# Questions for a nanobody facing a CARDB domain

The target is a CARDB domain-containing protein from a Planctomycetota bacterium.

Target sequence: MAGTLPRTATVVLAAVLIASSGCGRRSDIDLTFDHGLRSSPTPPTSLVPLTLSFDIINDSLDDVDNVEWVINRDGVAFKSGIIGHIDDGDFDFGTVSFTETAGSHIYEFVIDPANRIRERSEDNNVSVITVVVPPGGTG

Starting nanobody, numbered sequentially along the chain: QVQLQESGGGLVQAGGSLRLSCAASGNTRLVRRVGWYRQAPGKEREFVAAISKKGKTDYADSVKGRFTISRDNAKNTVYLQMNSLKPEDTAVYYCASGARRYWGQGTQVTVSS

Everything said here about structure or binding is computed; none of it has been measured.

## CDR1 and CDR2

If R32H, I51M and T57I were made together, would predicted binding to the target suffer?

Result: No, it is predicted to hold steady. In CDR1, the binder's R32 forms a salt bridge with the target's D88 and lies against G89 and D90. H32 instead hydrogen-bonds to the backbone of D88. In CDR2, positions 51 and 57 make only slight contact with the target's F91 and F93, before and after. The small net effect may reflect H32 keeping a polar link to D88. The starting design remains the baseline.

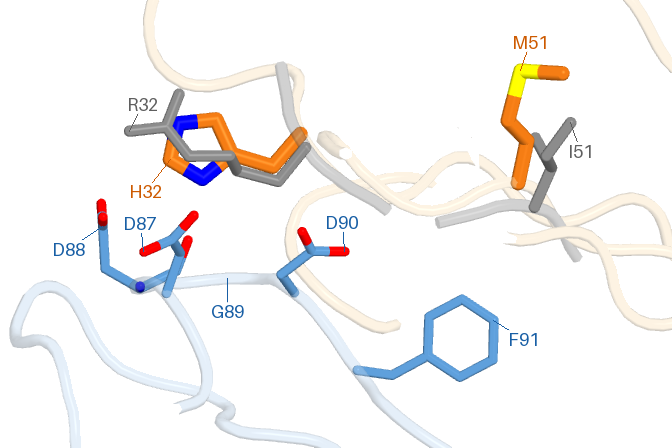
R32H and I51M in close-up, with the old side chains gray, the new ones orange and the target's D87, D88, G89, D90 and F91 blue. Each close-up shows one of several predicted models, with close polar atoms joined by dashes; only those that persist from model to model count as bonds in the text.

After A50Y + T57G + D58W, all in CDR2, does the binder bind the target more or less avidly?

Result: Less avidly, it seems from the predictions. In the baseline, A50 and D58 both rest on the target's F91, and D58 also pairs with R38, while T57 only grazes F93. The model cannot place the variant reliably, so its new contacts can't be read. One plausible factor is that W58 has no negative charge to offer R38, but three swaps came together and none can be singled out. The baseline stays.

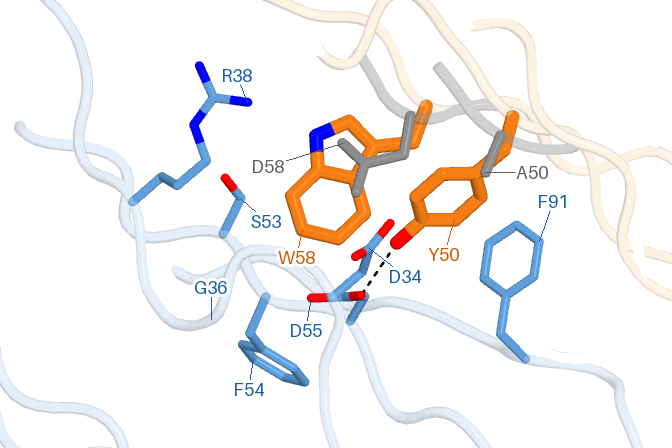
D58W and A50Y in close-up, with the target's D34, G36, R38, S53, F54, D55 and F91.

Would the K56R variant, a single swap in CDR2, bind the target less well than the baseline?

Result: No, it is predicted to bind better. K56 forms a salt bridge with the target's D92 and touches F93. R56 pairs with D90 instead, hydrogen-bonds to the backbone of F91 and lies against that residue's ring. The whole pose shifts a little, bringing L30 onto the target's L61. Both side chains are positive, so the gain probably comes from arginine's larger, flatter group, which can hold a charge partner and a backbone contact at once. R56 joins the baseline.

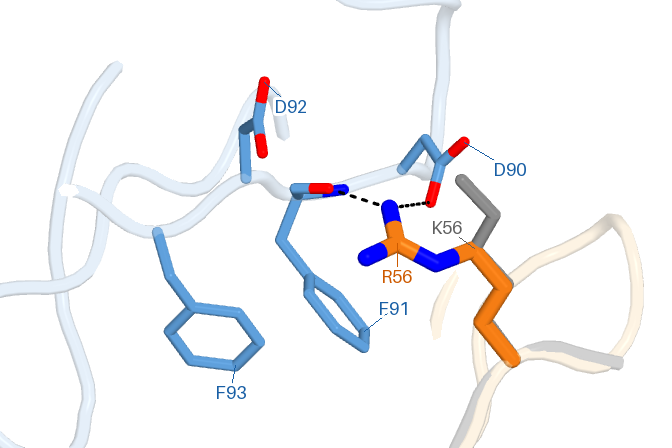
K56R in close-up, the old binder laid onto the new pose, with the target's D90, F91, D92 and F93.

## Position 33 and its surroundings

If R33Y were made in CDR1, would predicted binding to the target suffer?

Result: No, predicted binding would actually improve. R33 has a salt bridge with the target's D34 and touches I57 and G89. Y33 trades that salt bridge for a hydrogen bond to D34, and its contacts now take in I57, D59, G89 and F91 as well, with a backbone hydrogen bond to D59. An aromatic ring with a polar end seems to suit a site that mixes acidic and greasy residues. In CDR3, R101 also gains a salt bridge with the target's D30. Y33 joins the baseline.

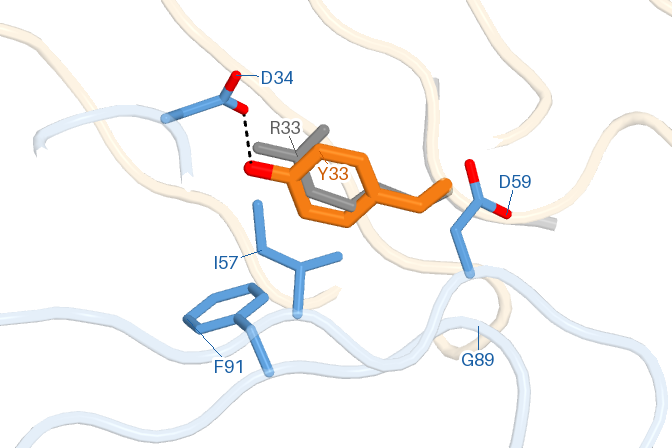
R33Y in close-up, with the target's D34, I57, D59, G89 and F91.

After L30F + S52N + R100S, one swap in each CDR, does the binder bind the target more or less avidly?

Result: Far less avidly, according to the predictions. R100 in CDR3 has a salt bridge with the target's D34 and hydrogen bonds to T32 and the backbone of F33; S100 keeps only a hydrogen bond to D34. F30 loses most of L30's contact with L61. N52 still touches F91 and bonds to its backbone, but no longer reaches D90. The binder also settles in a different pose. Losing a positive charge beside acidic D34 is a likely contributor, though the trio can't be separated. The baseline is unchanged.

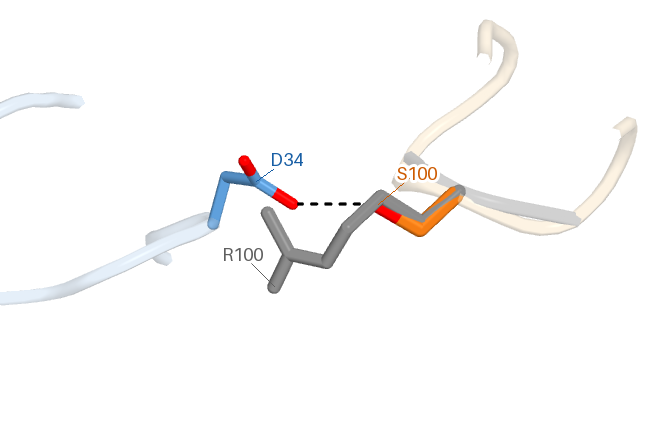
R100S in close-up, the old binder laid onto the new pose, with the target's D34.

Would the R32K variant bind the target less well than the baseline?

Result: Yes, far less well, by prediction. This is surprising, because K32 keeps the salt bridge with the target's D88 and adds contacts with G89 and D90. The losses are elsewhere: as the pose shifts, Y33 comes away from D59, and K53 in CDR2 gives up both its salt bridge with D88 and its backbone pairing with G89. Perhaps the cost lies in those neighbours, since the charge at position 32 is preserved. R32 stays in the baseline.

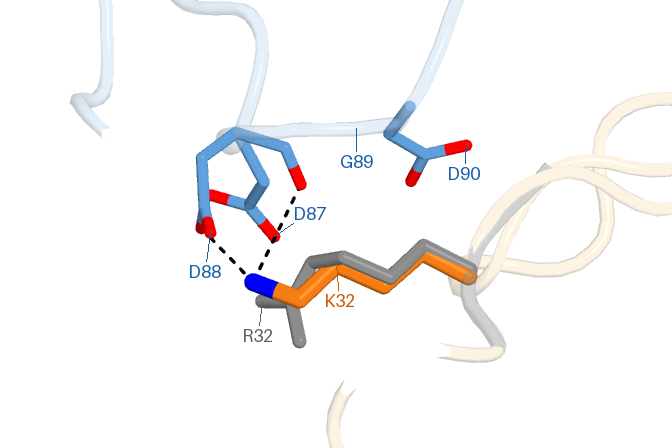
R32K in close-up, the old binder laid onto the new pose, with the target's D87, D88, G89 and D90.

## Positions 52 and 56 in CDR2

If S52R, R101Y and Y102F were made together, would predicted binding to the target suffer?

Result: Yes, predicted binding would suffer badly. S52 sits against the target's D90 and F91, and R101 in CDR3 pairs with D30; Y102 has no steady contact with the target. The variant has no dependable modelled pose. Giving up the charge that meets D30 may hurt, but so may the bulk of R52, and this trio doesn't say which. The baseline stays.

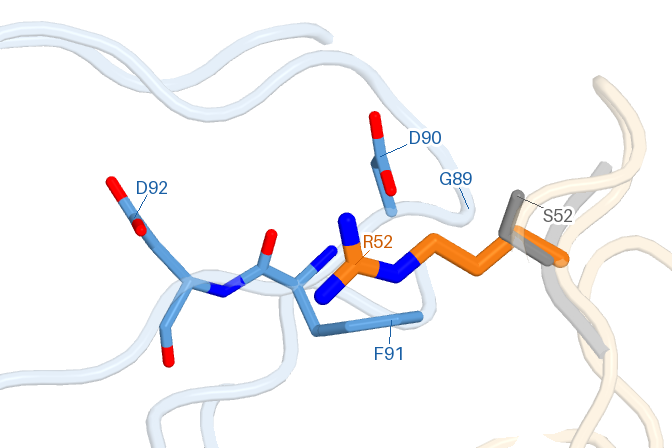
S52R in close-up, the variant laid onto the earlier design's pose, with the target's G89, D90, F91 and D92.

After S52L alone, does the binder bind the target more or less avidly?

Result: Far less avidly, the predictions say. Here position 52 is isolated. Small S52 touches the target's D90 and F91, whereas the model finds no trustworthy placement with L52. Leucine is bulkier and can't hydrogen-bond through its side chain, so size, lost polarity or both could be at fault. S52 stays in the baseline.

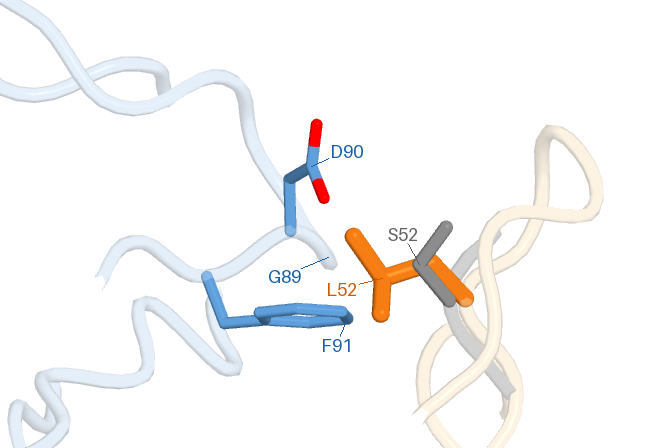
S52L in close-up, the variant laid onto the earlier design's pose, with the target's G89, D90 and F91.

Would the R32K + R56K + A99G variant bind the target less well than the baseline?

Result: Yes, less well, as modelled. K56 goes back to the target's D92 and F93, leaving D90 and the backbone of F91. In CDR3, A99 touches D30 and has a backbone hydrogen bond to D59; G99 holds neither steadily. K32 keeps its salt bridge with D88. The lost contacts at 56 and 99 fit the outcome, but the swaps can't be ranked against each other. The baseline stands.

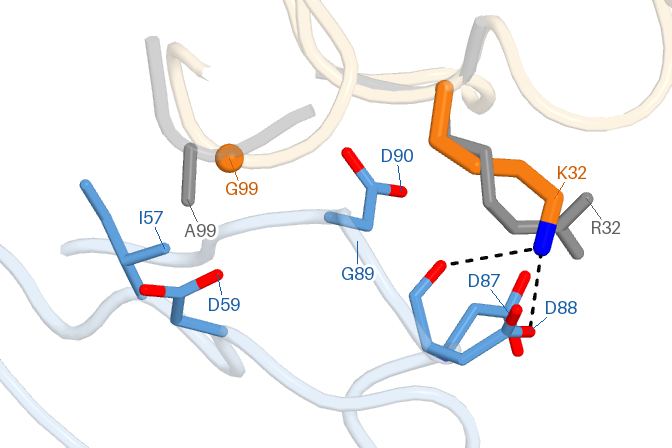
R32K and A99G in close-up, the old binder laid onto the new pose, with the target's I57, D59, D87, D88, G89 and D90.

If R56I were made, would predicted binding to the target suffer?

Result: Yes, it would suffer severely, by prediction. R56 holds the target's D90 by a salt bridge and F91 by its backbone and ring; I56 touches only F93. The pose shifts, and Y33 loses its contact with D59. An uncharged, greasy side chain has nothing to offer an aspartate, which is the likeliest reason. R56 remains.

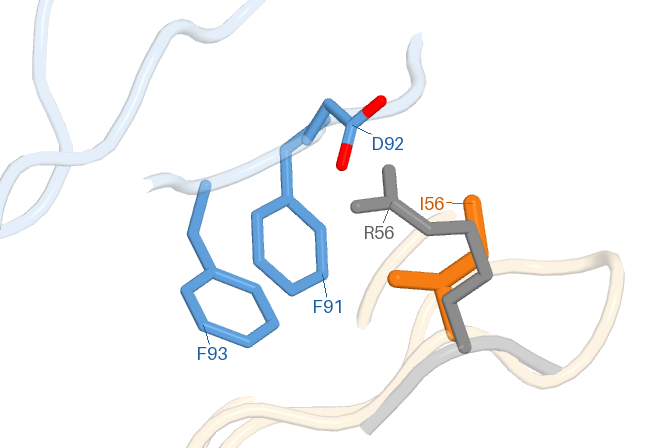
R56I in close-up, the old binder laid onto the new pose, with the target's F91, D92 and F93.

## CDR1's edge and position 58

After N27S in CDR1, does the binder bind the target more or less avidly?

Result: Far less avidly, it seems from the predictions. Yet neither N27 nor S27 has a steady contact with the target, and the only listed loss is Y33's contact with D59. The contacts don't account for so large a drop. N27 stays in the baseline.

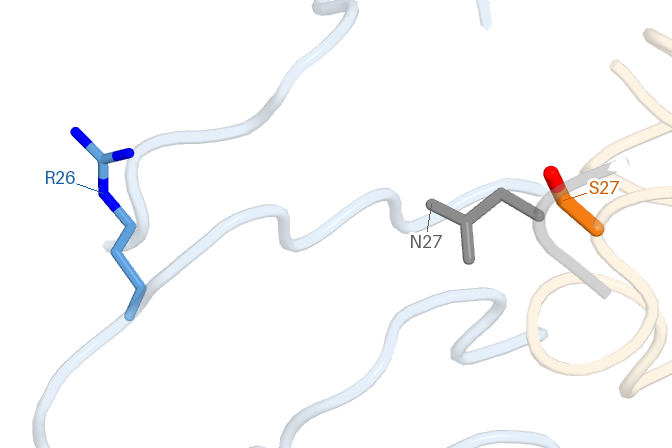
N27S in close-up, with the target's R26.

Would the S52L + D58Q + Y59R variant bind the target less well than the baseline?

Result: Yes, far less well, in the model's view. D58 hydrogen-bonds to the target's H35 and also touches F91 and F93, S52 sits on D90 and F91, and Y59 only brushes H35. No reliable pose emerges for the variant. L52 is already predicted to be harmful alone, so this trio says little about Q58 or R59. The baseline holds.

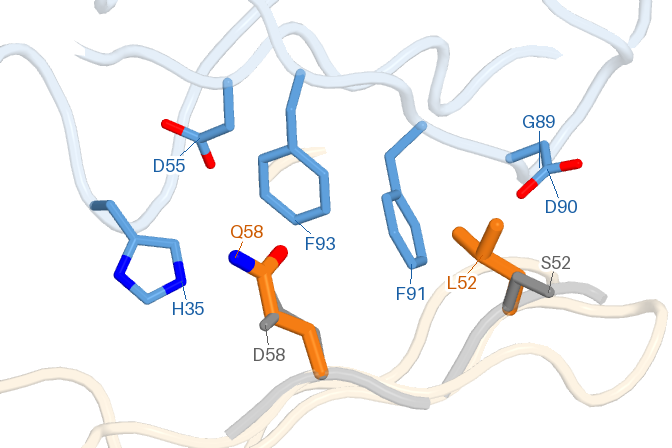
D58Q and S52L in close-up, the variant laid onto the earlier design's pose, with the target's H35, D55, G89, D90, F91 and F93.

If D58E were made, would predicted binding to the target suffer?

Result: Yes, and heavily, by prediction. E58 still touches the target's F91 and F93 but loses H35 altogether, both the hydrogen bond and the contact. The charge is the same and only the length differs, so the extra reach probably fits poorly here. D58 stays.

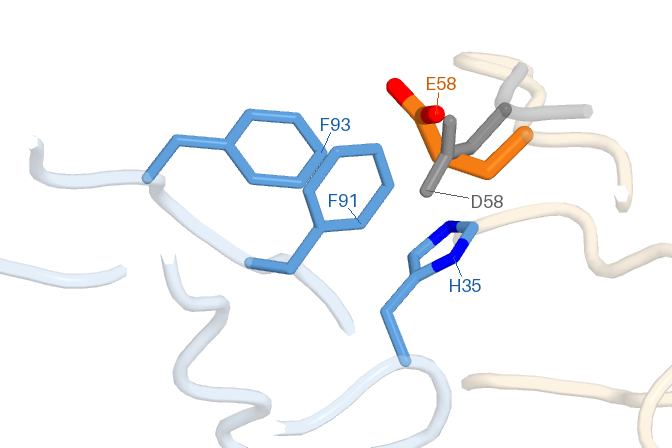
D58E in close-up, with the target's H35, F91 and F93.

## All three CDRs together

After R32K + S52A + G98Y, does the binder bind the target more or less avidly?

Result: More avidly, the predictions suggest. K32 keeps the salt bridge with the target's D88, and A52 keeps S52's contacts with D90 and F91. In CDR3, G98 has only a backbone hydrogen bond to D59; Y98 retains it, adds a hydrogen bond to D28 and lies against R120. That new reach is a plausible source of the gain, though no variant tests it alone. All three swaps join the baseline, including K32, which is predicted to be costly by itself.

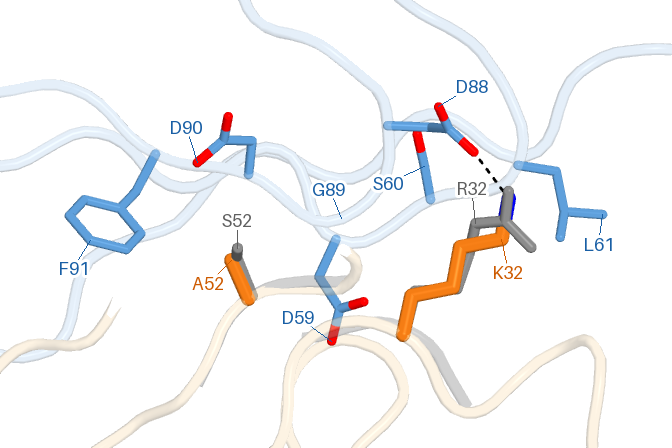
R32K and S52A in close-up, with the target's D59, S60, L61, D88, G89, D90 and F91.

Would the Y33W + A99V + R101F variant bind the target less well than the baseline?

Result: Yes, far less well, by prediction. Y33 has its hydrogen bond to the target's D34 and its broad set of contacts, A99 touches D30 and bonds to D59 through its backbone, and R101 pairs with D30. The variant can't be placed with confidence. F101 has no charge for D30, which may matter, but the three swaps are inseparable. The baseline stays as it is.

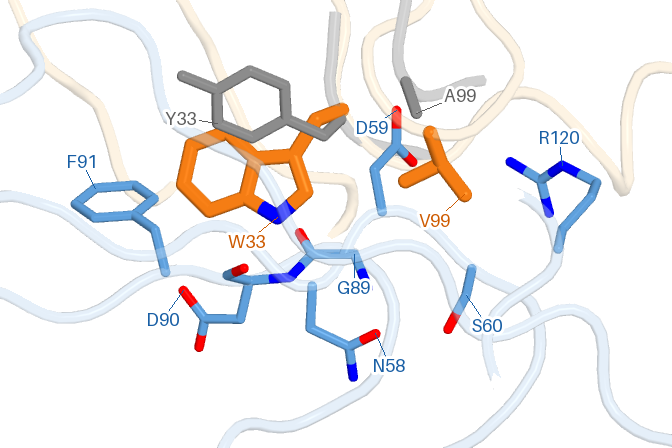
Y33W and A99V in close-up, the variant laid onto the earlier design's pose, with the target's N58, D59, S60, G89, D90, F91 and R120.

## The final design

The last baseline is the best design overall. It carries R32K, R33Y, S52A, K56R and G98Y, and is predicted to bind far better than the start.

Final sequence: QVQLQESGGGLVQAGGSLRLSCAASGNTRLVKYVGWYRQAPGKEREFVAAIAKKGRTDYADSVKGRFTISRDNAKNTVYLQMNSLKPEDTAVYYCASYARRYWGQGTQVTVSS

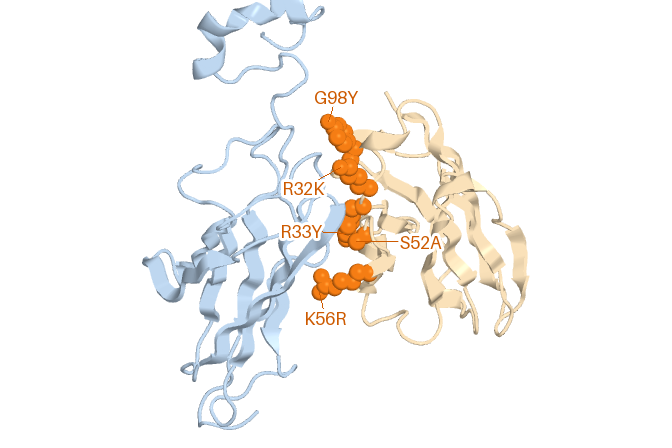
The whole final complex, target pale blue and binder pale orange, with the side chains that differ from the start as orange spheres.

## What this target wants from a binder

The target offers aspartates interspersed with phenylalanines, and the predictions favor a binder that answers both. Position 56 wants arginine: lysine is predicted to be weaker and isoleucine far weaker. Position 33 favors tyrosine over arginine, for a polar tip on an aromatic ring; tryptophan fails only in company, so it remains open.

Position 52 should stay small. Serine and alanine both serve, leucine is harmful alone, and asparagine and arginine appear only in failed groups. Position 58 wants aspartate, and even glutamate is predicted to be too much of a change.

Position 32 depends on its surroundings. Lysine hurts alone yet belongs to the final design, and histidine was tolerated early on. In CDR3, tyrosine at 98 looks promising, and arginines at 100 and 101 match nearby aspartates, but all three rest on grouped swaps. What to avoid, then, is bulk at 52, lost charge at 56 and changed length at 58. Leave N27 alone too, even though its contacts don't say why.